# Side-chain swaps in a minibinder against a Bradyrhizobium HxlR family regulator

The target is an HxlR family transcriptional regulator from an unclassified Bradyrhizobium.

Target sequence: MMRVTDFIRILVALRDGGEVVWQSNWDAPDGGVCSASHRSGLQRAVRFEDITRCVVAGLIVPSHGFEDGIRFRHEYRLTAAGINAAKHLRVTLARALATKSRITNS

Starting binder: NKEKVTEKEFKQALKKVKRAYRRTSRSGAAAAASGGGDAAASRRAARDMEEFPRLIKRLKRMRRIVESSGDEAARRRVEEIIRSSSSQ

A model of the two together, with the target as the first chain:
């Protein structure tokens, strides 16, 4: 049984036309930064573990941008299964991003 | 007393990060091509994603060791390696 709160920021952001990103550079915290953003630009940190759990569950798939080993920007998109999972969530992106948890990629 | 990092060790760690990134990129593309329906591909992509930050952390720690050592020559060589690694 999937815990809705464990995926809500990622699935809702992507469902609502936002972005989910893992990015890094030499100045970023050790393993990079993971974020979810609203279509209007509001952005919040998400846990790296939630991104990998969505990947393992087949709900999202990664993509990639410019690469030189340390500098990268990975974006994600919903799969068919991810779209289906997101259909039944009644939470808006703004509500999902309004969280007190602070997440860094570690 | 034994926290020293040579230029060779730094270059080797950087090479490992670049190889791990290529592996992560390939496994990610495989998972994407399956649309998430190939569980083995999805697990491989996630496994590579999980290992990659560890290598980044080790490399950045090595950089900090060199920068705090007081050895200006070593610091300059590491900076040059970093600068040249950012070329197109």
């Amino acid at each position: 049984m999937m815990r809705v709160t464990d995926f809500i920021r990622i699935l809702v952001a992507l469902r609502d036309g936002g972005e989910v990103v893992w990015q890094s550079n030499w100045d970023a915290p050790d393993g990079g930064v993971c974020s979810a953003s609203h279509r209007s630009g509001l952005q919040r940190a998400v846990r790296f573990e939630d991104i990998t759990r969505c990947v393992v569950a087949g709900l999202i798939v990664p993509s990639h941008g410019f690469e030189d080993g340390i500098r990268f920007r990975h974006e994600y998109r919903l799969t068919a299964a991810g779209i289906n999972a997101a259909k039944h969530l009644r939470v808006t992106l703004a509500r999902a991003l309004a969280t007190k948890s602070r997440i860094t990629n570690s | 007393n034994k926290e020293k990092v040579t230029e060779k060790e730094f270059k080797q760690a950087l090479k490992k990060v670049k190889r791990a990134y290529r592996r992560t990129s390939r496994s990610g593309a495989a998972a994407a091509a399956s649309g998430g329906g190939d569980a083995a591909a999805s697990r491989r992509a996630a496994r590579d994603m999980e290992e990659f930050p560890r290598l980044i952390k080790r490399l950045k720690r090595m950089r900090r060791i060199v920068e705090s050592s007081g050895d200006e020559a070593a610091r300059r060589r590491v900076e040059e390696i970093i600068r040249s690694s950012s070329s197109q």

Every structure and outcome here is computed, and none has been measured.

## Ile82Leu

Ile82Leu is predicted to destabilize the complex severely. Either side chain, on binder helix 3, rests against target Trp26. Elsewhere, binder Phe10 leaves Trp26, binder Val17 leaves target Gly69, and binder Ala32 loses its backbone hydrogen bond to target Arg77. The local contact doesn't explain such a large penalty, and the starting binder remains the working design.

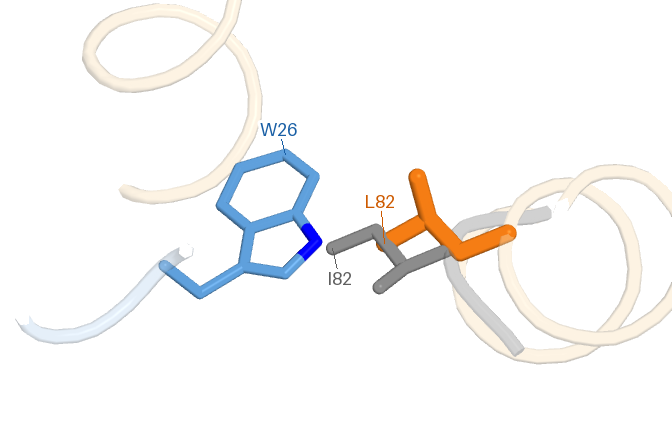
Ile82Leu beside target Trp26, with the old side chain in gray, the new one in orange and target residues in blue. Only one of the repeated predictions is pictured each time, with dashes for its possible hydrogen bonds; the description keeps to bonds found in a majority of the models.

## Ala46Leu

With Ala46Leu, predicted affinity is much lower. The alanine on binder helix 2 only grazes target Thr52, Val55 and Val56, whereas leucine settles against Val56. The same distant contacts disappear as with Ile82Leu. Leucine beside valine is a reasonable hydrophobic pairing, so the cause is unclear. The swap is dropped.

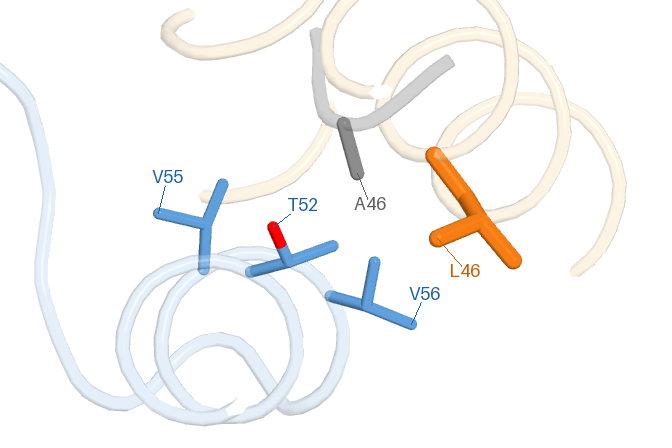
Ala46Leu with target Thr52, Val55 and Val56.

## Leu14Phe + Leu59Lys

Together, Leu14Phe + Leu59Lys are predicted to destabilize the complex greatly. Binder Leu14 originally brushes target Trp26, while binder Leu59 lies against Trp26 and Ile70. The candidate cannot be placed reliably on the target, so its contacts are unknown. A charge beside those nonpolar groups could be costly, as could the extra bulk of phenylalanine. Neither swap is kept.

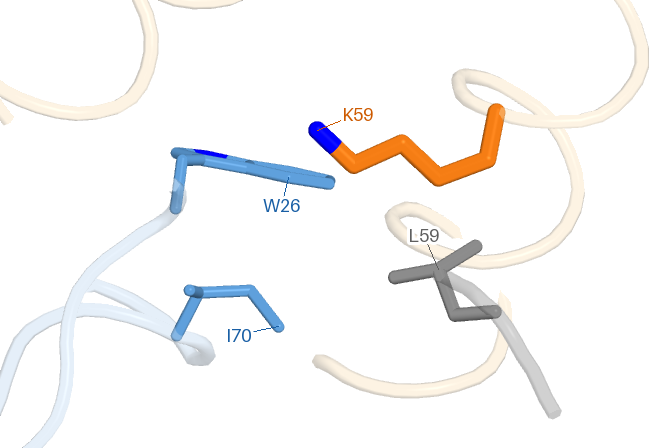
Leu59Lys, overlaid on the earlier design's pose, with target Trp26 and Ile70.

## Ala45His + Leu59Asn

Predicted affinity is far lower for Ala45His + Leu59Asn, and again the binding geometry is uncertain. Binder Ala45 had only a glancing contact with target Val55. Both replacements of binder Leu59 put a polar group where leucine met target Trp26 and Ile70, which hints at a hydrophobic preference, though each came with a second swap. The working design stays as it is.

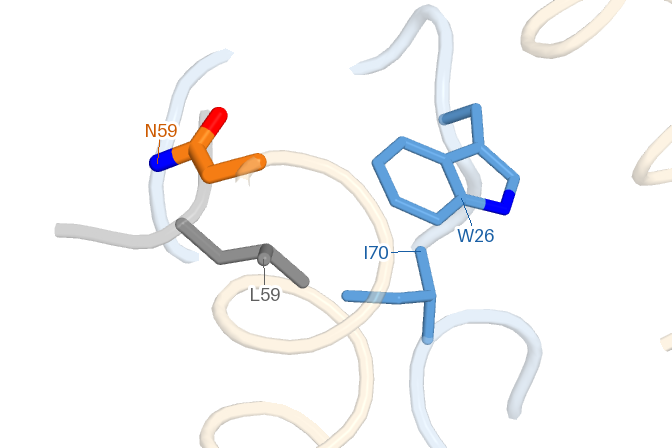
Ala45His + Leu59Asn's change at position 59, superimposed on the earlier pose near target Trp26 and Ile70.

## Ile56Pro

Ile56Pro is predicted to destabilize the complex sharply, leaving no trustworthy binding mode. Isoleucine sits within binder helix 2 and contacts target Ile70 and Phe72. Proline offers less hydrophobic reach and cannot donate a backbone hydrogen bond, so it probably harms both the packing and the helix. It is discarded.

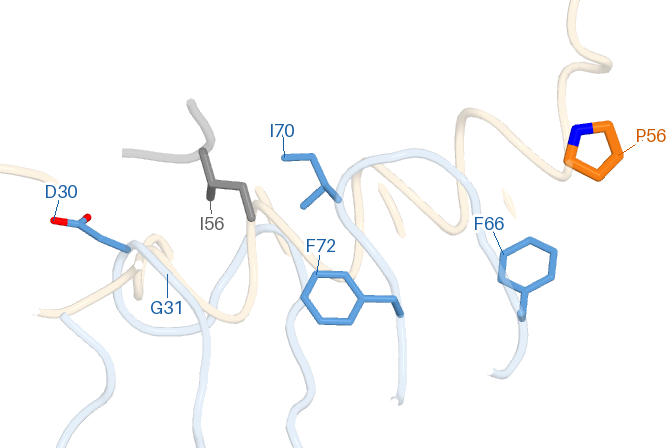
Ile56Pro placed on the earlier pose, among target Asp30, Gly31, Phe66, Ile70 and Phe72.

## Met49Trp + Ile56His

The candidate Met49Trp + Ile56His has much lower predicted affinity. Binder Met49 normally nestles among target Trp22, Phe48, Thr52, Val55 and Tyr76, and binder Ile56 covers target Ile70 and Phe72. No dependable arrangement emerges with the pair. Rigid tryptophan may not fit where flexible methionine does, and histidine may be too polar for its surroundings. Both are set aside.

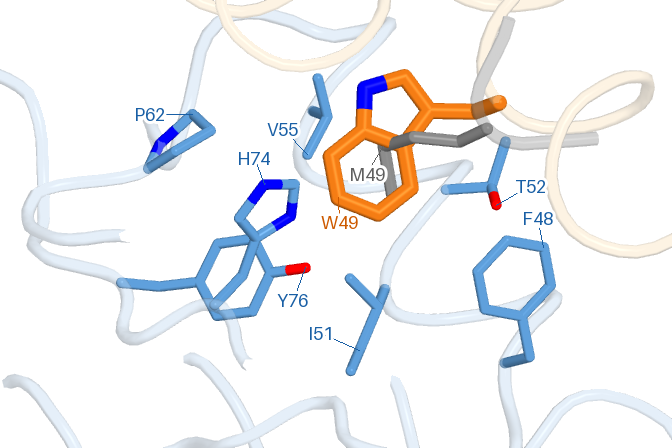
Met49Trp with target Phe48, Ile51, Thr52, Val55, Pro62, His74 and Tyr76.

## Tyr21His

Tyr21His is predicted to stabilize the complex. On binder helix 1, tyrosine contacts target Glu67, Gly69 and Phe72 and hydrogen-bonds to His74. Histidine lies along target Gly65, Phe66, Glu67 and Phe72 instead. Binder Val17 now reaches Phe72, binder Lys18 meets Glu67, and binder Gly35 forms a backbone hydrogen bond with target Ala81.

The smaller ring may let the helix sit more comfortably against this strand. The distant contacts lost with Ile82Leu vanish here too, so their loss alone is unlikely to explain that penalty. This candidate becomes the working design.

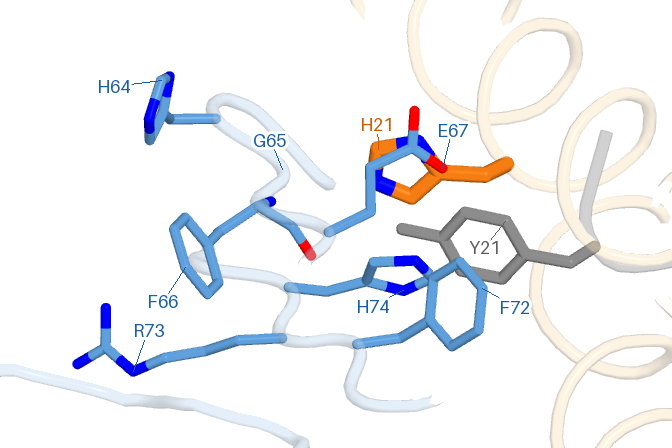
Tyr21His alongside target Gly65, Phe66, Glu67, Phe72 and His74.

## Ala31Ile + Gly36Ser

Combining Ala31Ile + Gly36Ser gives far lower predicted affinity. Isoleucine on binder helix 1 firms up a marginal contact with target Val61. In the following binder loop, Gly36 skims target Gly58 and Thr79, but serine finds no lasting partner, and the backbone bond from binder Gly35 to target Ala81 breaks. The loop may need glycine's flexibility, although the isoleucine could also be responsible. The pair is not retained.

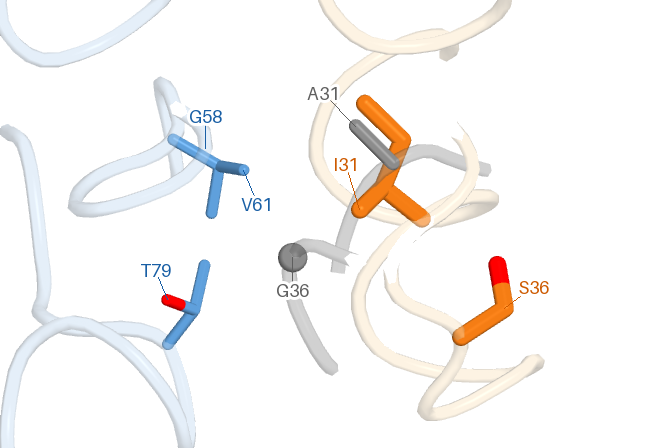
Ala31Ile + Gly36Ser with target Gly58, Val61 and Thr79.

## Gly36Met + Arg63Phe

A large destabilization is predicted for Gly36Met + Arg63Phe, whose position on the target is unresolved. Methionine replaces the loop glycine near target Gly58 and Thr79, while phenylalanine replaces a helix 2 arginine that leans on target Trp26 and Ile70. A need for glycine would fit both candidates altered at binder position 36, but neither isolates it. The working design is unchanged.

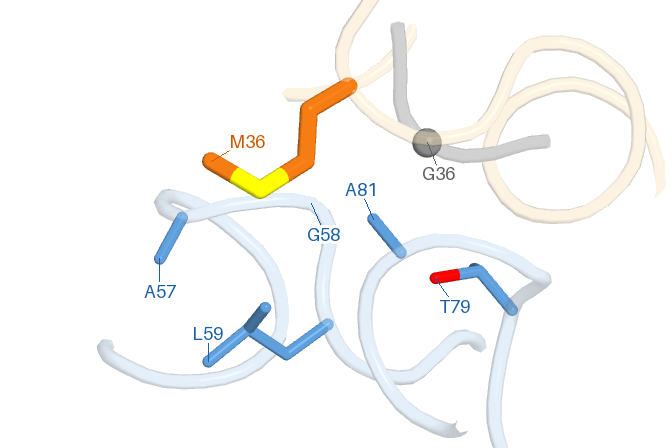
Gly36Met overlaid on the earlier pose, near target Ala57, Gly58, Leu59, Thr79 and Ala81.

## Ala45Ile + Arg63Gln

Ala45Ile + Arg63Gln is predicted to destabilize the complex. Isoleucine makes fuller contact with target Val55 and Pro62 than alanine did, but glutamine scarcely reaches target Trp26 and Ile70. Binder Arg22 gains a salt bridge to target Glu67, while binder Gly35 loses its bond to target Ala81. Arginine's long, cationic side chain suits a tryptophan ring, so shortening it may be part of the cost. Neither swap goes forward.

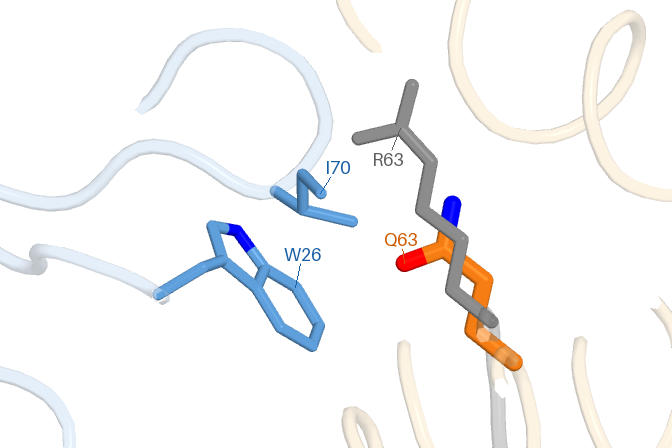
Arg63Gln next to target Trp26 and Ile70.

## Gly28Met

Predicted affinity is much lower with Gly28Met. The glycine on binder helix 1 just skirts target Val61 and Pro62. Methionine instead contacts target Phe48, Thr52, Val55 and Tyr76, and the binder moves, pulling its Val17 off target Phe72 and its Lys18 off target Glu67. The new side chain occupies the patch that binder Met49 used in the starting design, which suggests that it disrupts an existing fit. Glycine stays.

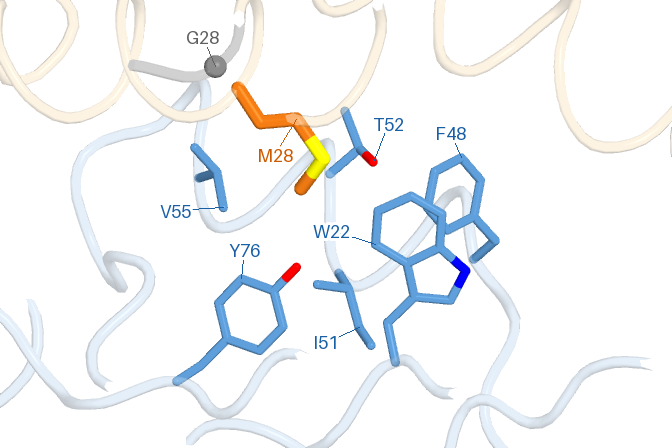
Gly28Met, with the old binder laid onto the new pose, among target Trp22, Phe48, Ile51, Thr52, Val55 and Tyr76.

## Val17Met + Gly35Asp

Val17Met + Gly35Asp leaves predicted affinity about the same. Binder Gly35 makes backbone hydrogen bonds with target Ala80 and Ala81. Aspartate bonds to the Ala80 backbone, touches target Thr79 and forms a salt bridge with target Arg77. Meanwhile, methionine gives up valine's contact with target Phe72 and only brushes Gly69 and Ile70. Gains and losses may cancel, and the pair is not adopted.

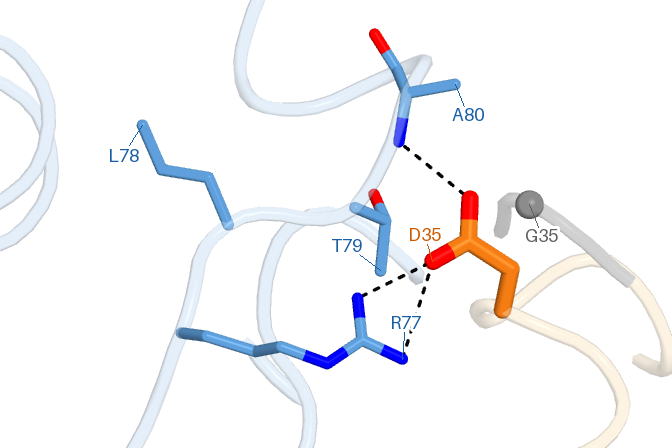
Gly35Asp with target Arg77, Leu78, Thr79 and Ala80.

## Thr24Val + Ile56Phe

For Thr24Val + Ile56Phe, predicted affinity is higher. Binder position 24 trades target Pro62 for Trp22, and binder position 56 moves from target Gly31 and Phe72 to Trp26, Asp30 and Gly31. The binder repositions, with its His21 hydrogen-bonding to target Glu67.

Valine replaces a hydroxyl with a methyl beside an aromatic ring. Phenylalanine offers a broad nonpolar face that the earlier proline and histidine lacked. Either could account for the gain, and both enter the working design.

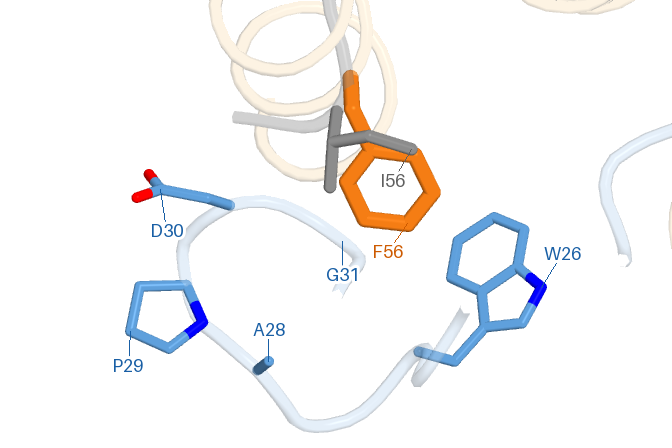
Ile56Phe, with the old binder superimposed on the new pose, beside target Trp26, Ala28, Pro29, Asp30 and Gly31.

## Pro53Arg

Pro53Arg is predicted to stabilize the complex. Proline in binder helix 2 touches target Asp30 and Phe48. Arginine keeps the Phe48 contact and forms salt bridges with target Asp30 and Glu49. Binder Met49 also picks up target Tyr76, and binder Phe56 reaches target Ile70 and Phe72, although binder His21 loses its bond to target Glu67. Charge complementarity is a likely reason, perhaps helped by a more regular helix without proline. The swap is carried forward.

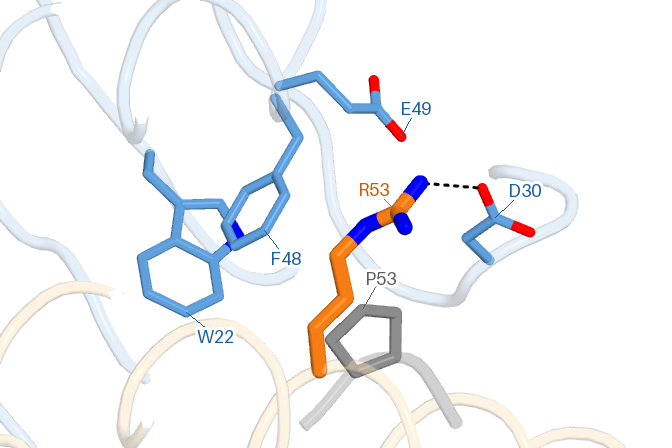
Pro53Arg among target Trp22, Asp30, Phe48 and Glu49.

## Ala46Lys

Ala46Lys makes no appreciable difference to predicted affinity. Lysine lies against target Thr52 and Val56, which alanine hardly reached. Leucine here was very costly in an earlier background, so size alone seems a poor explanation, and neither longer side chain turns its added contact into a gain. The working design keeps alanine.

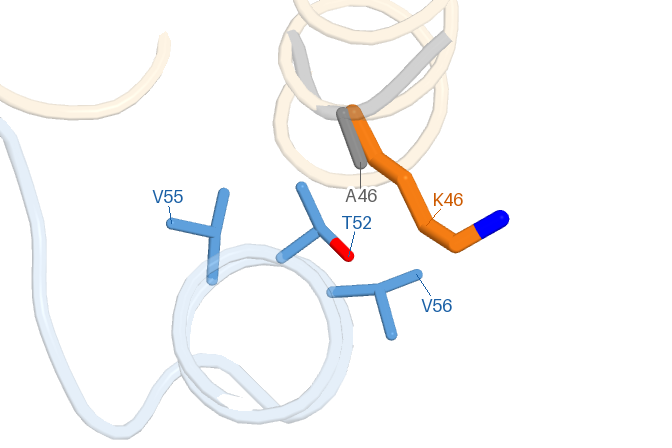
Ala46Lys with target Thr52, Val55 and Val56.

## Arg63Ile + Gln88Tyr

Predicted affinity is lower after Arg63Ile + Gln88Tyr. Isoleucine keeps arginine's contact with target Trp26 and adds Ile70. At the binder's C terminus, glutamine grazes target Asp68, while tyrosine has no consistent partner. Binder Arg53 loses its salt bridge to target Asp30, and binder Phe56 leaves target Trp26 and Gly31. Every candidate replacing Arg63 has fared worse, which suggests that arginine matters, though a second swap always came along. This pair is left out.

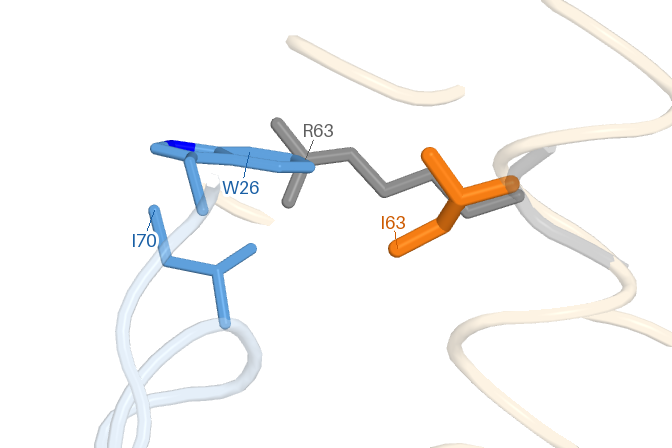
Arg63Ile, with the old binder overlaid on the new pose, near target Trp26 and Ile70.

## Ser87Pro

With Ser87Pro, the complex is predicted to be about as stable as before. Serine in the binder's tail hydrogen-bonds to target Asp68 through both its backbone and its side chain. Proline merely rests against Asp68, and binder Glu50 gains contact with target Phe48. These tail bonds may be worth little, since water competes for exposed polar groups. Serine is retained.

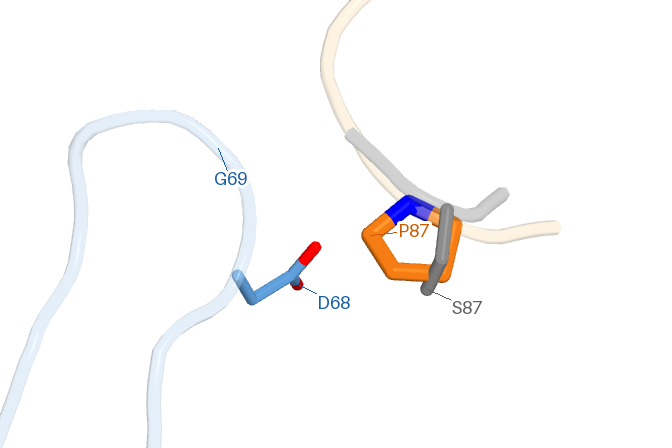
Ser87Pro with target Asp68 and Gly69.

## Ser87Asn

Predicted affinity is essentially unchanged by Ser87Asn. Asparagine preserves the backbone hydrogen bond to target Asp68 but lacks serine's side-chain bond, while binder His21 regains its bond to target Glu67. As with proline, the result points to a tolerant position. The working design stays the same.

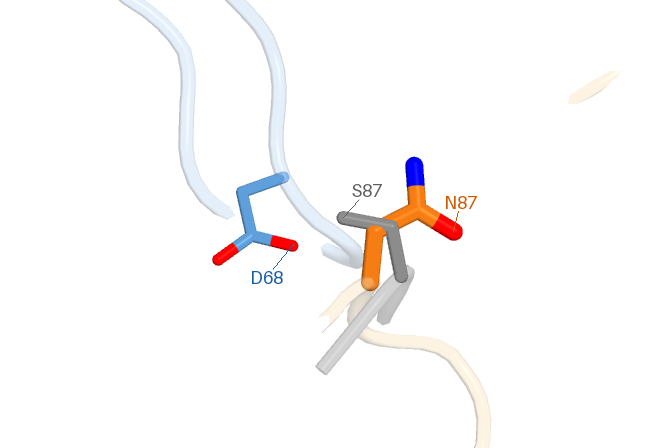
Ser87Asn beside target Asp68.

## Ser42Ile

Ser42Ile is predicted to destabilize the complex. Serine on binder helix 2 sits against target Val56, and isoleucine extends that contact to Gly58. Binder Val17 and Lys18 gain target Phe72, but binder His21, Ala32 and Met49 lose target Glu67, Val61 and Trp22, respectively. The branched side chain may nudge the helices out of a better fit, and it is not kept.

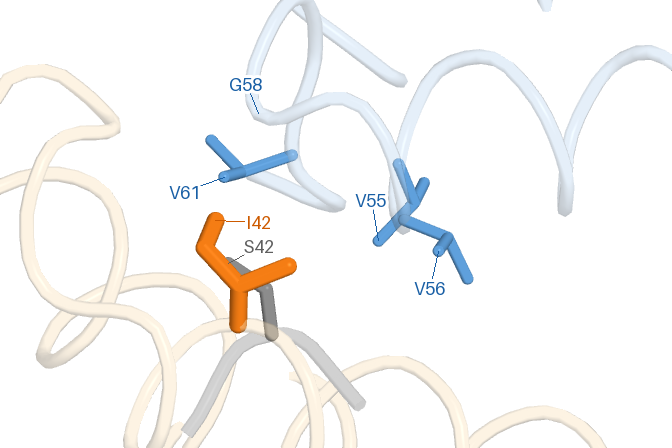
Ser42Ile with target Val55, Val56, Gly58 and Val61.

## The final design

The best design overall carries Tyr21His + Thr24Val + Pro53Arg + Ile56Phe. Its predicted affinity is much higher than the starting binder's, and its interface is modelled with confidence.

Final binder: NKEKVTEKEFKQALKKVKRAHRRVSRSGAAAAASGGGDAAASRRAARDMEEFRRLFKRLKRMRRIVESSGDEAARRRVEEIIRSSSSQ

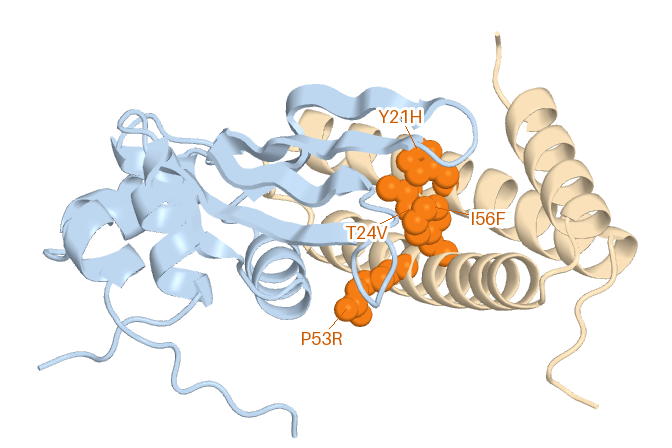
The whole final complex, with the target in pale blue, the binder in pale orange and the side chains that differ from the start as orange spheres.

## What this target wants from a binder

The predictions favor a nonpolar face on binder helix 2. Flexible Met49 fits among target Trp22, Phe48, Thr52 and Tyr76, Phe52 meets target Trp22 and Phe72, and Phe56 spans target Trp26, Gly31, Ile70 and Phe72. Positive side chains belong alongside: binder Arg53 pairs with target Asp30 and Glu49, and binder Lys57 with Asp30. Binder Lys60 bonds to the backbone of target Trp26 and Ala28, while binder Arg63 lies against Trp26. Positions 52, 57 and 60 were never varied, so their roles rest on modelled contacts alone.

On helix 1, the predictions prefer histidine to tyrosine at position 21, where it finally contacts target Glu67 and Phe72 and hydrogen-bonds to His74. Val24 shares its credit with Phe56. In the tail, position 87 appears forgiving.

The single swaps to avoid are proline at binder position 56, methionine at 28, isoleucine at 42, and leucine at 46 or 82. Paired swaps argue more tentatively against replacing Gly36 or Arg63, putting tryptophan at 49, or making position 59 polar. Extra hydrophobic contact often comes with lower predicted affinity here, so a larger side chain is best judged by how the whole interface responds.